# Recognition of a DUF1450 Protein by a Nanobody

The target is a DUF1450 domain-containing protein from the Bacillaceae, and the sequence used may be just one domain of it.

Target sequence: MGLFSKKNKPGKLYFCTNNLNRFYDDDAFDRLESFVDEHGLKVREMDCLSYCEECECSPYALFNREFIAADTPDELIEKLKRRVSEG

The site combines strands bearing aromatic, aliphatic and charged side chains with neighboring loops and the N-terminal segment. The binder is a 122-residue nanobody, numbered sequentially rather than by an antibody convention.

Starting sequence: QVQLVESGGGLVQAGGSLRLSCAASGSVSNILSVGWYRQAPGKQRELVAVIFANGVTHYADSVEGRSTISSDNAKNTVYLQLSSLKPEDTAVYYCNALADDDGYSGELYHYWGQGTQVTVSS

Structure prediction before any mutation:
């Protein structure tokens, strides 16, 4: 298995703590938690990756080893929903 | 569990180009992203560029348009091509890998190389 090769195991869902604090109000965080609970996802918060512009510019997550970003938390959640249903 | 070795640094004239290489070994299948950082004397370490497993890349404003990060996954190697080099690009360049523990605990770990010096003369 080499660099960036796909694994047989499903990955985890990671969010940057600072990114969550910056872009998610209480209602958006509640919607995120509902999505996570509905799909039984295992979620972790991670320390900032020092992507100064990306960390401050848009909400993002790492899901199944992929970087996924959107303009709003709700749009990000919709992108994550699509990947859960396709994966 | 991941080891990183940088190479390709050196002395170059302003306006020139260099390609930096970061060779990864060990648990390379656990790597989620590989990034290049740099640190000039008296300054904090700053991101230069990063590439993720799905091919998404990000660049610092200071090098956008003058740099390209890419990977050769068969060789477990990530490259940073720098062009139109300026004296301000003089720094030690470090490779960083973000990796998980293969889903066991869910913890993410940063691994750093020893760095390679880039010196741009005017």
């Amino acid at each position: 298995m080499g660099l960036f090769s796909k694994k047989n195991k499903p990955g985890k869902l990671y969010f940057c703590t600072n990114n969550l604090n910056r872009f998610y109000d209480d209602d958006a965080f509640d919607r995120l938690e509902s999505f996570v609970d509905e799909h039984g996802l295992k979620v972790r918060e991670m320390d900032c990756l020092s992507y100064c512009e990306e960390c401050e510019c848009s909400p993002y997550a790492l899901f199944n080893r992929e970087f996924i970003a959107a303009d709003t938390p709700d749009e990000l959640i919709e992108k994550l929903k699509r990947r859960v249903s396709e994966g | 569990q991941v080891q990183l070795v940088e190479s390709g640094g050196g002395l170059v004239q302003a306006g020139g180009s260099l390609r930096l290489s970061c060779a990864a070994s060990g648990s390379v299948s656990n790597i989620l992203s590989v990034g290049w950082y740099r640190q000039a004397p008296g300054k904090q370490r700053e991101l230069v560029a990063v590439i993720f497993a799905n091919g998404v890349t990000h660049y610092a404003d200071s090098v956008e348009g003058r740099s390209t990060i890419s990977s050769d996954n068969a060789k477990n190697t990530v490259y940073l091509q720098l062009s139109s080099l300026k004296p301000e690009d003089t720094a030690v360049y470090y490779c960083n890998a973000l990796a998980d523990d293969d889903g066991y605990s869910g913890e993410l770990y940063h691994y750093w190389g020893q760095g390679t010096q880039v010196t741009v003369s005017s």

All structures and binding changes here are computed, and none has been checked by experiment. Each design mutates the current lead, initially the starting nanobody.

## L32M

Binder L32, in CDR1, rests against target R65. The short version for L32M: likely no change in binding, so the lead stands. Methionine also reaches target Y14 and L62, but the salt bridge from binder D100 to R65 disappears, perhaps cancelling the gain.

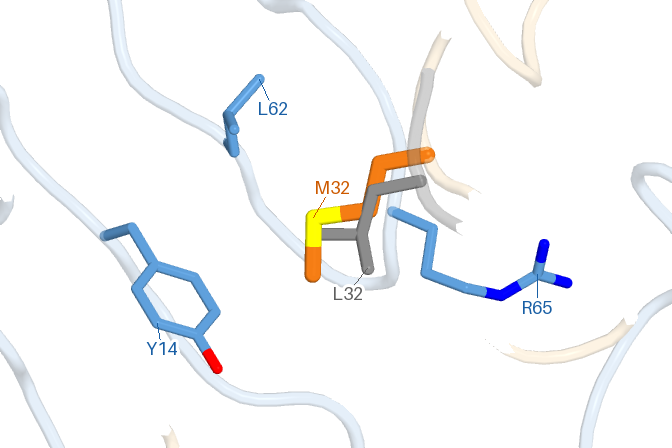
L32M beside target Y14, L62 and R65, with the old side chain gray, the new one orange and target residues blue. The close-ups each come from a single predicted structure, whose polar contacts are dashed; the discussion ignores those that don't recur across predictions.

## G106L

Binder G106, in CDR3, offers only a backbone hydrogen bond to target Y14. The predicted verdict on G106L: an improved binder, which becomes the current lead. Leucine keeps that bond and lies against target K12, Y14, K42, V43 and R44. It probably covers strand surface that glycine leaves bare, since lysine and arginine have nonpolar stems beneath their charged tips.

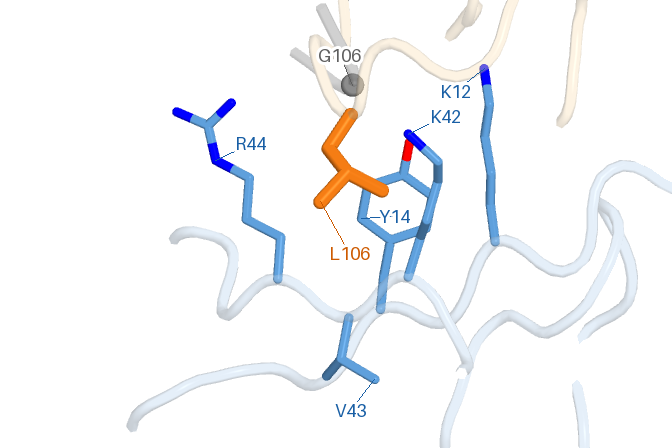
G106L with target K12, Y14, K42, V43 and R44.

## S29G and D101S

Binder S29, in CDR1, contacts target M1, K7 and R65. In CDR3, D101 forms a salt bridge to target K12 and backbone hydrogen bonds to K12 and R65. With S29G and D101S, the modelled binder appears to bind much less tightly, and both are dropped. Glycine makes only backbone bonds, and S101 has no stable partner. Either loss of side-chain anchoring could be responsible.

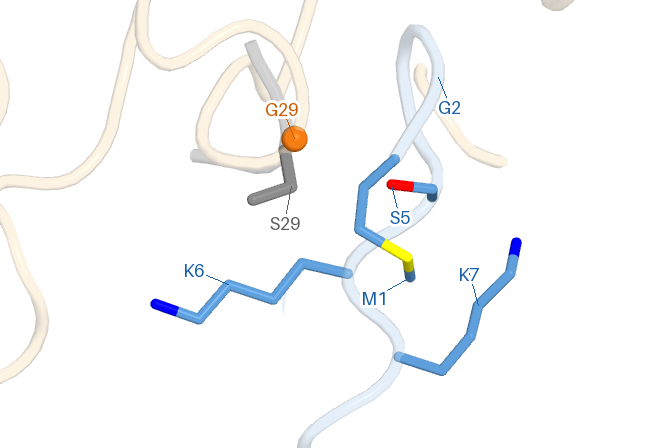
S29G with target M1, G2, S5, K6 and K7.

## L32M and Y104D

Binder L32 touches target R65, while Y104 in CDR3 lies against target P10 and K42. L32M with Y104D on the target: a probable improvement in the prediction, and the new lead. Methionine adds target L62, and aspartate forms a salt bridge with K42. The earlier neutral result for L32M points toward the charge pair, although Y104D is never tested alone.

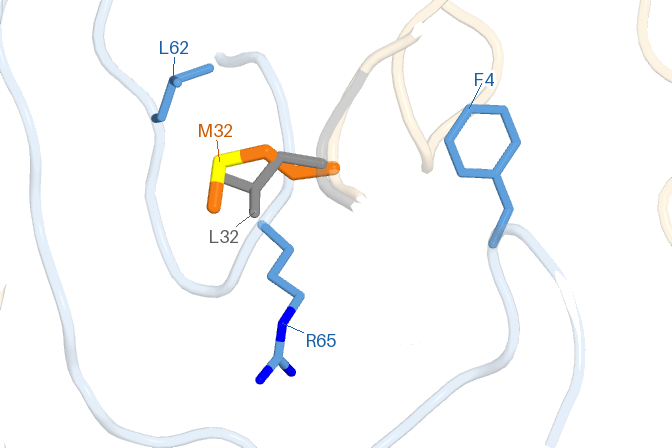
L32M with target F4, L62 and R65.

## L108G

Binder L108, in CDR3, covers target Y14 and M46. The short version for L108G: likely worse binding, so leucine stays. Glycine only grazes Y14, and several CDR3 contacts with target K12 vanish. The leucine probably both buries a hydrophobic patch and steadies its loop.

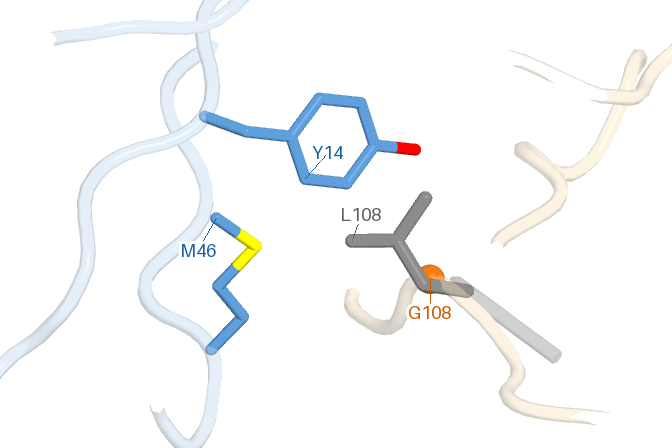
L108G with target Y14 and M46.

## I51V and D102N

Binder I51, in CDR2, touches target F4, and D102 in CDR3 pairs with target K7. The computed verdict on I51V with D102N: an equivalent binder, leaving the lead unchanged. Valine still meets F4, while asparagine merely brushes target N8 and R65. The lost salt bridge may be worth little, as is common for solvent-exposed pairs.

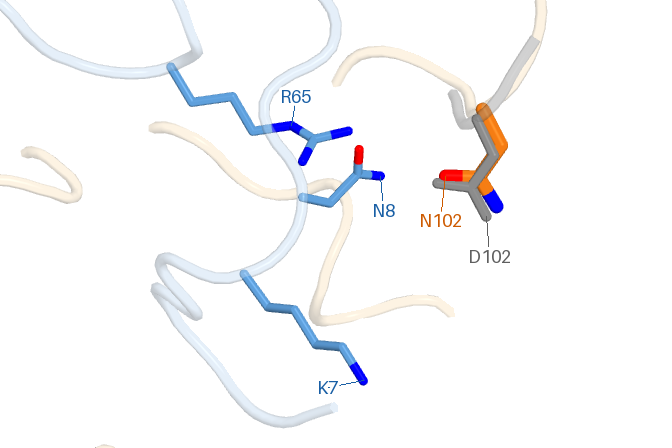
D102N with target K7, N8 and R65.

## F52R and G103E

Binder F52, in CDR2, sits against target Y51, L62 and F67, and G103 in CDR3 hydrogen-bonds to target K12 through its backbone. With F52R and G103E, predicted binding is far weaker, and neither is kept. Arginine pairs with target E54 but leaves Y51 and L62, while E103 retains the backbone bond. Lost packing or lost glycine flexibility could each contribute.

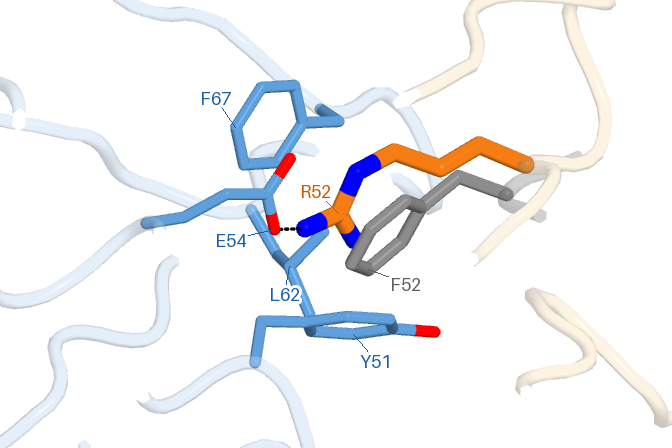
F52R with target Y51, E54, L62 and F67.

## S29Y and F52M

Binder S29 touches target M1 and hydrogen-bonds to K7, while F52 meets target Y51, L62 and F67. S29Y with F52M on the target: probably a large impairment by prediction, so the lead holds. Tyrosine gives up K7, methionine gives up L62, and neighboring CDR2 contacts loosen. The cost cannot be divided between them.

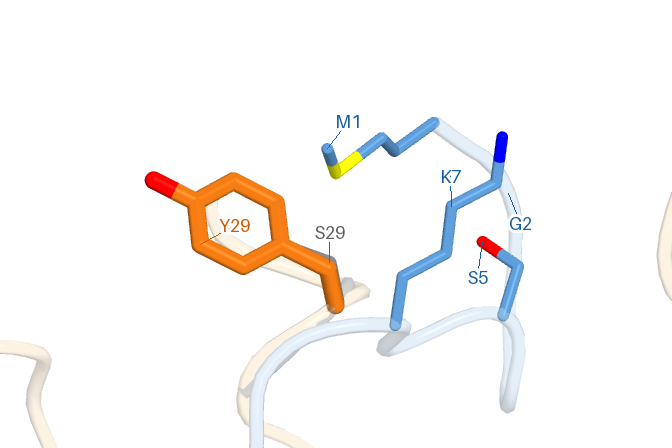
S29Y with target M1, G2, S5 and K7.

## M32L and E107P

Binder M32 contacts target L62 and R65, and E107 in CDR3 forms a salt bridge with target R44. The short version for M32L with E107P: likely worse binding, and both are discarded. Leucine keeps those contacts and adds target Y14, but proline scarcely reaches R44. Proline removes a charge and constrains the backbone, making it the likelier, though unproven, cause.

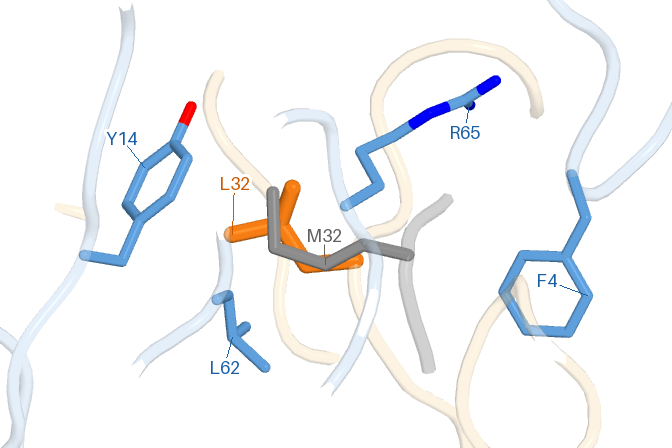
M32L with target F4, Y14, L62 and R65.

## F52E

Here binder F52, the partner of target Y51, L62 and F67, changes alone. The predicted verdict on F52E: an equivalent binder, which does not replace the lead. Glutamate hydrogen-bonds to Y51 and still touches F67. That bond may offset the lost packing, so an aromatic ring seems not to be essential here.

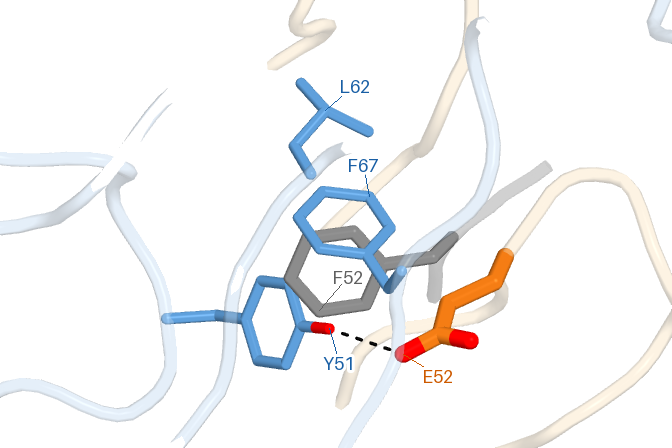
F52E with target Y51, L62 and F67.

## S33A and D100E

Binder S33, in CDR1, lightly brushes target F4 and Y51, while D100 in CDR3 forms a salt bridge with target R65. With S33A and D100E, the modelled binder appears to bind more tightly and becomes the current lead. Both positions keep their partners, and binder N30 and D102 now engage target K6. The longer acid may let the loops settle better, but the contacts single out neither mutation.

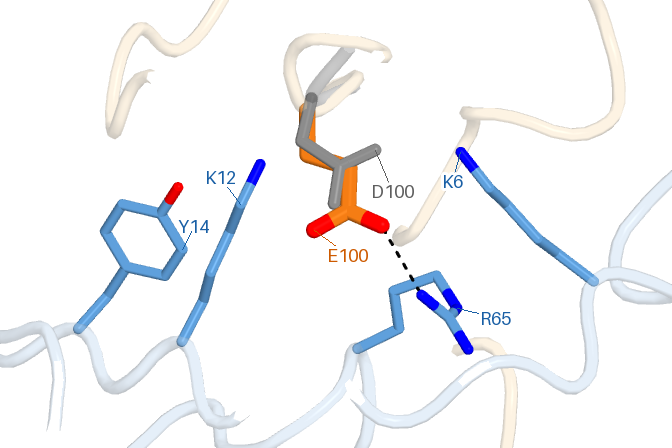
D100E with target K6, K12, Y14 and R65.

## I31V and N54L

Binder I31, in CDR1, touches target L3. In CDR2, N54 lies against target E66 and hydrogen-bonds to the backbone of F67. I31V with N54L on the target: probably a severe impairment in the model, and the pair is dropped. Valine keeps L3 and adds target F4, but leucine's side chain cannot hydrogen-bond. The missing bond to F67 is a plausible cause.

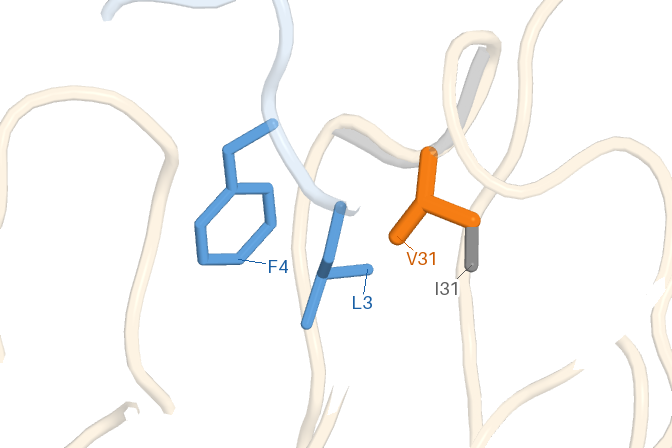
I31V with target L3 and F4.

## L106P and E107Y

Binder L106 spans the target strands, with backbone bonds to Y14 and R44, and E107 pairs with target R44. The short version for L106P with E107Y: likely much worse binding, so the lead is retained. Proline touches only R44, and tyrosine finds no lasting contact. Proline lacks a backbone NH and tyrosine lacks the charge, so together they probably dismantle this anchor.

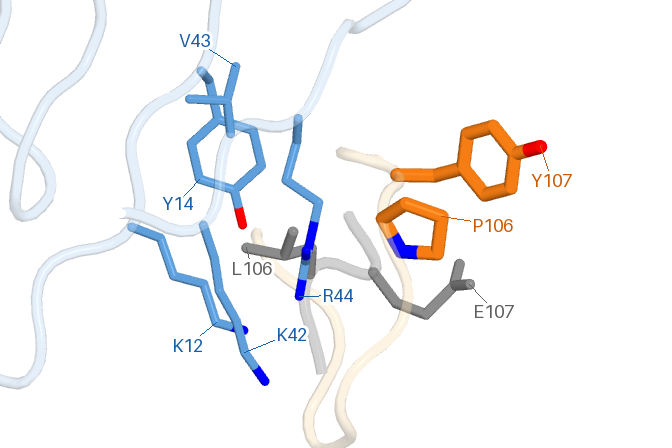
L106P and E107Y with target K12, Y14, K42, V43 and R44.

## F52W and H58Q

Binder F52 contacts target Y51, L62 and F67, and H58, also in CDR2, touches F67. The computed verdict on F52W with H58Q: a greatly impaired binder, not carried forward. Tryptophan loses Y51, while glutamine keeps F67 and adds target E54. The larger ring may fit poorly, though its effect is not isolated.

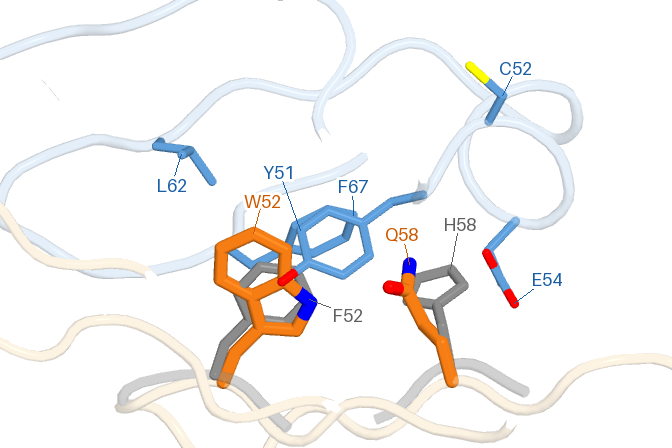
F52W and H58Q with target Y51, C52, E54, L62 and F67.

## V50F

Binder V50, in CDR2, rests on target Y51. With V50F, the binder is predicted to bind less tightly, and valine stays. Phenylalanine finds no additional partner, and binder H58 loses target F67, suggesting that the extra bulk crowds its neighbors.

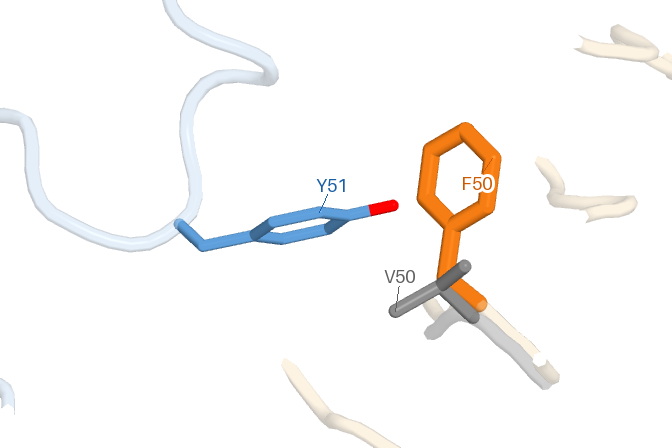
V50F with target Y51.

## M32L and N54E

Binder M32 now touches target Y14 and R65, while N54 contacts target E66 and the F67 backbone. M32L with N54E on the target: probably a major impairment as computed, and neither is adopted. Leucine preserves its partners, but glutamate abandons E66 and F67 for a salt bridge with target K6. As with N54L, the backbone bond is lost, which suggests that it matters.

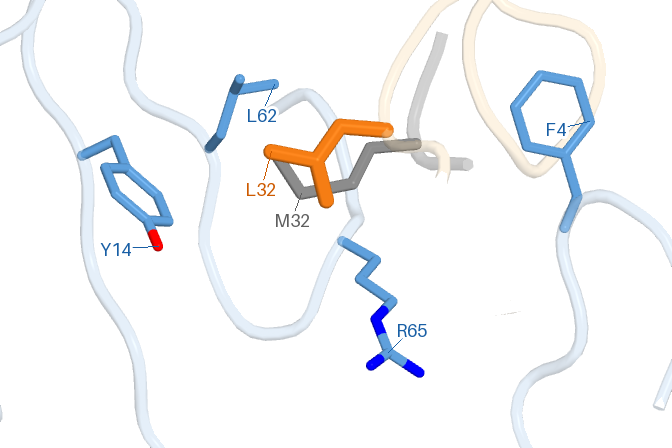
M32L with target F4, Y14, L62 and R65.

## S29V

Binder S29 touches target M1. The short version for S29V: likely worse binding, so serine remains. Valine adds contact with target K7, but binder N30 and D102 both release target K6. A branched side chain may disturb how the target's N-terminal segment lies.

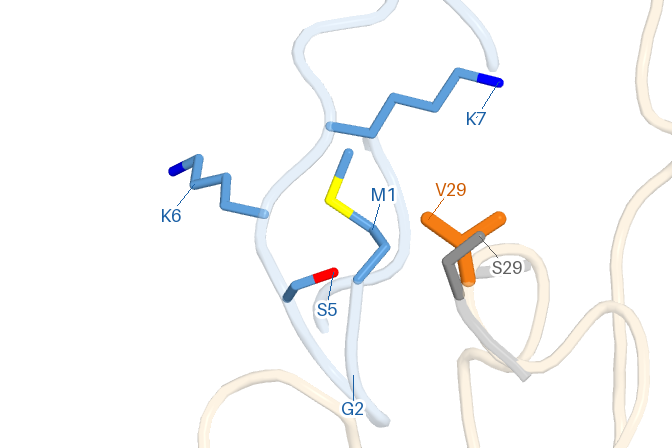
S29V with target M1, G2, S5, K6 and K7.

## G103N

Binder G103 makes a backbone hydrogen bond to target K12. The predicted verdict on G103N: an impaired binder, which is set aside. The bond survives, although links to target K6 are lost elsewhere. The local contacts do not explain the result; the loop may simply favor glycine's flexibility.

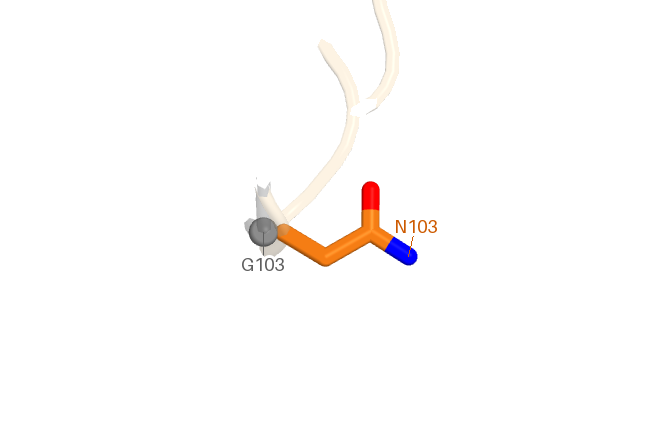
G103N, with no target residue near enough to be drawn.

## N30D and F52R

Binder N30, in CDR1, hydrogen-bonds to target K6, and F52 meets target Y51, L62 and F67. With N30D and F52R, expected binding is far weaker, and the lead stands. Aspartate pairs with target K7 and R65, and arginine with target E54, yet position 52 again loses Y51 and L62. The new salt bridges apparently fail to compensate, though neither mutation is tested alone.

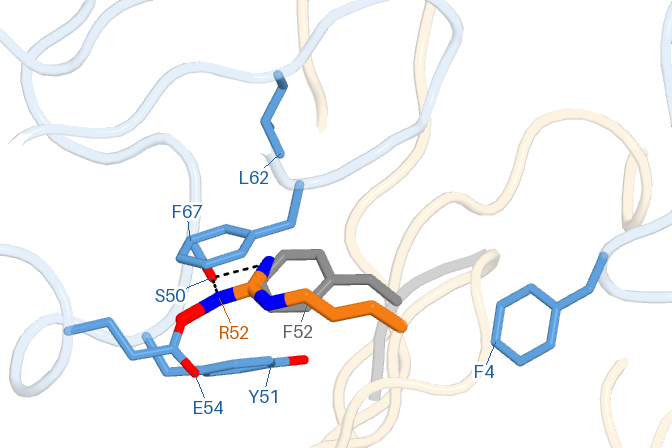
F52R with target F4, S50, Y51, E54, L62 and F67.

## What the target asks of a binder

The best design carries L32M, S33A, D100E, Y104D and G106L. It is predicted to bind far better than the starting nanobody, with a confidently modelled interface.

Final sequence: QVQLVESGGGLVQAGGSLRLSCAASGSVSNIMAVGWYRQAPGKQRELVAVIFANGVTHYADSVEGRSTISSDNAKNTVYLQLSSLKPEDTAVYYCNALAEDDGDSLELYHYWGQGTQVTVSS

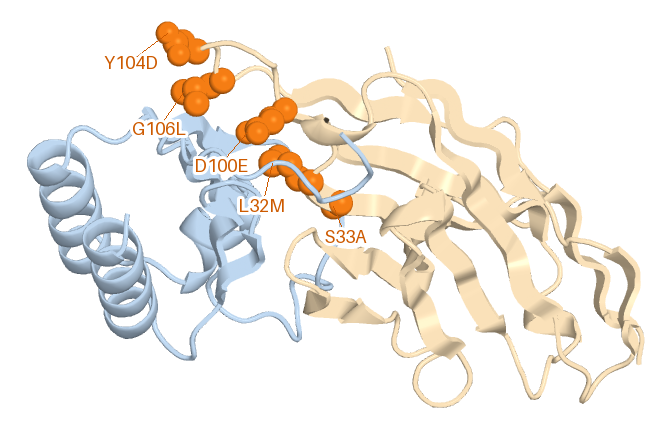
The final complex, with the target pale blue, the binder pale orange and side chains that differ from the start as orange spheres.

The predictions favor a CDR3 that lays hydrophobic side chains across the target's strands. Binder L106 and L108, both touching target Y14, have the clearest support from single mutations. Around them, the favored design places acids at binder positions 100, 104 and 107, facing target R65, K42 and R44, and keeps glycine at 103.

In CDR2, the predictions favor compact valine at 50 and asparagine at 54 for its bond to the target's F67 backbone. Position 52 accepts phenylalanine or glutamate, both of which engage target Y51 and F67. In CDR1, serine is preferred at 29, beside the target's N-terminus, while 32 tolerates leucine or methionine.

The predictions discourage extra bulk at binder positions 29 and 50 and removal of the side chain at 108. Designs with proline at 106 or 107, or with arginine, methionine or tryptophan at 52, also fare poorly, though each carries a second mutation. A new salt bridge is no guarantee of better predicted binding when it comes at the expense of existing packing or hydrogen bonds.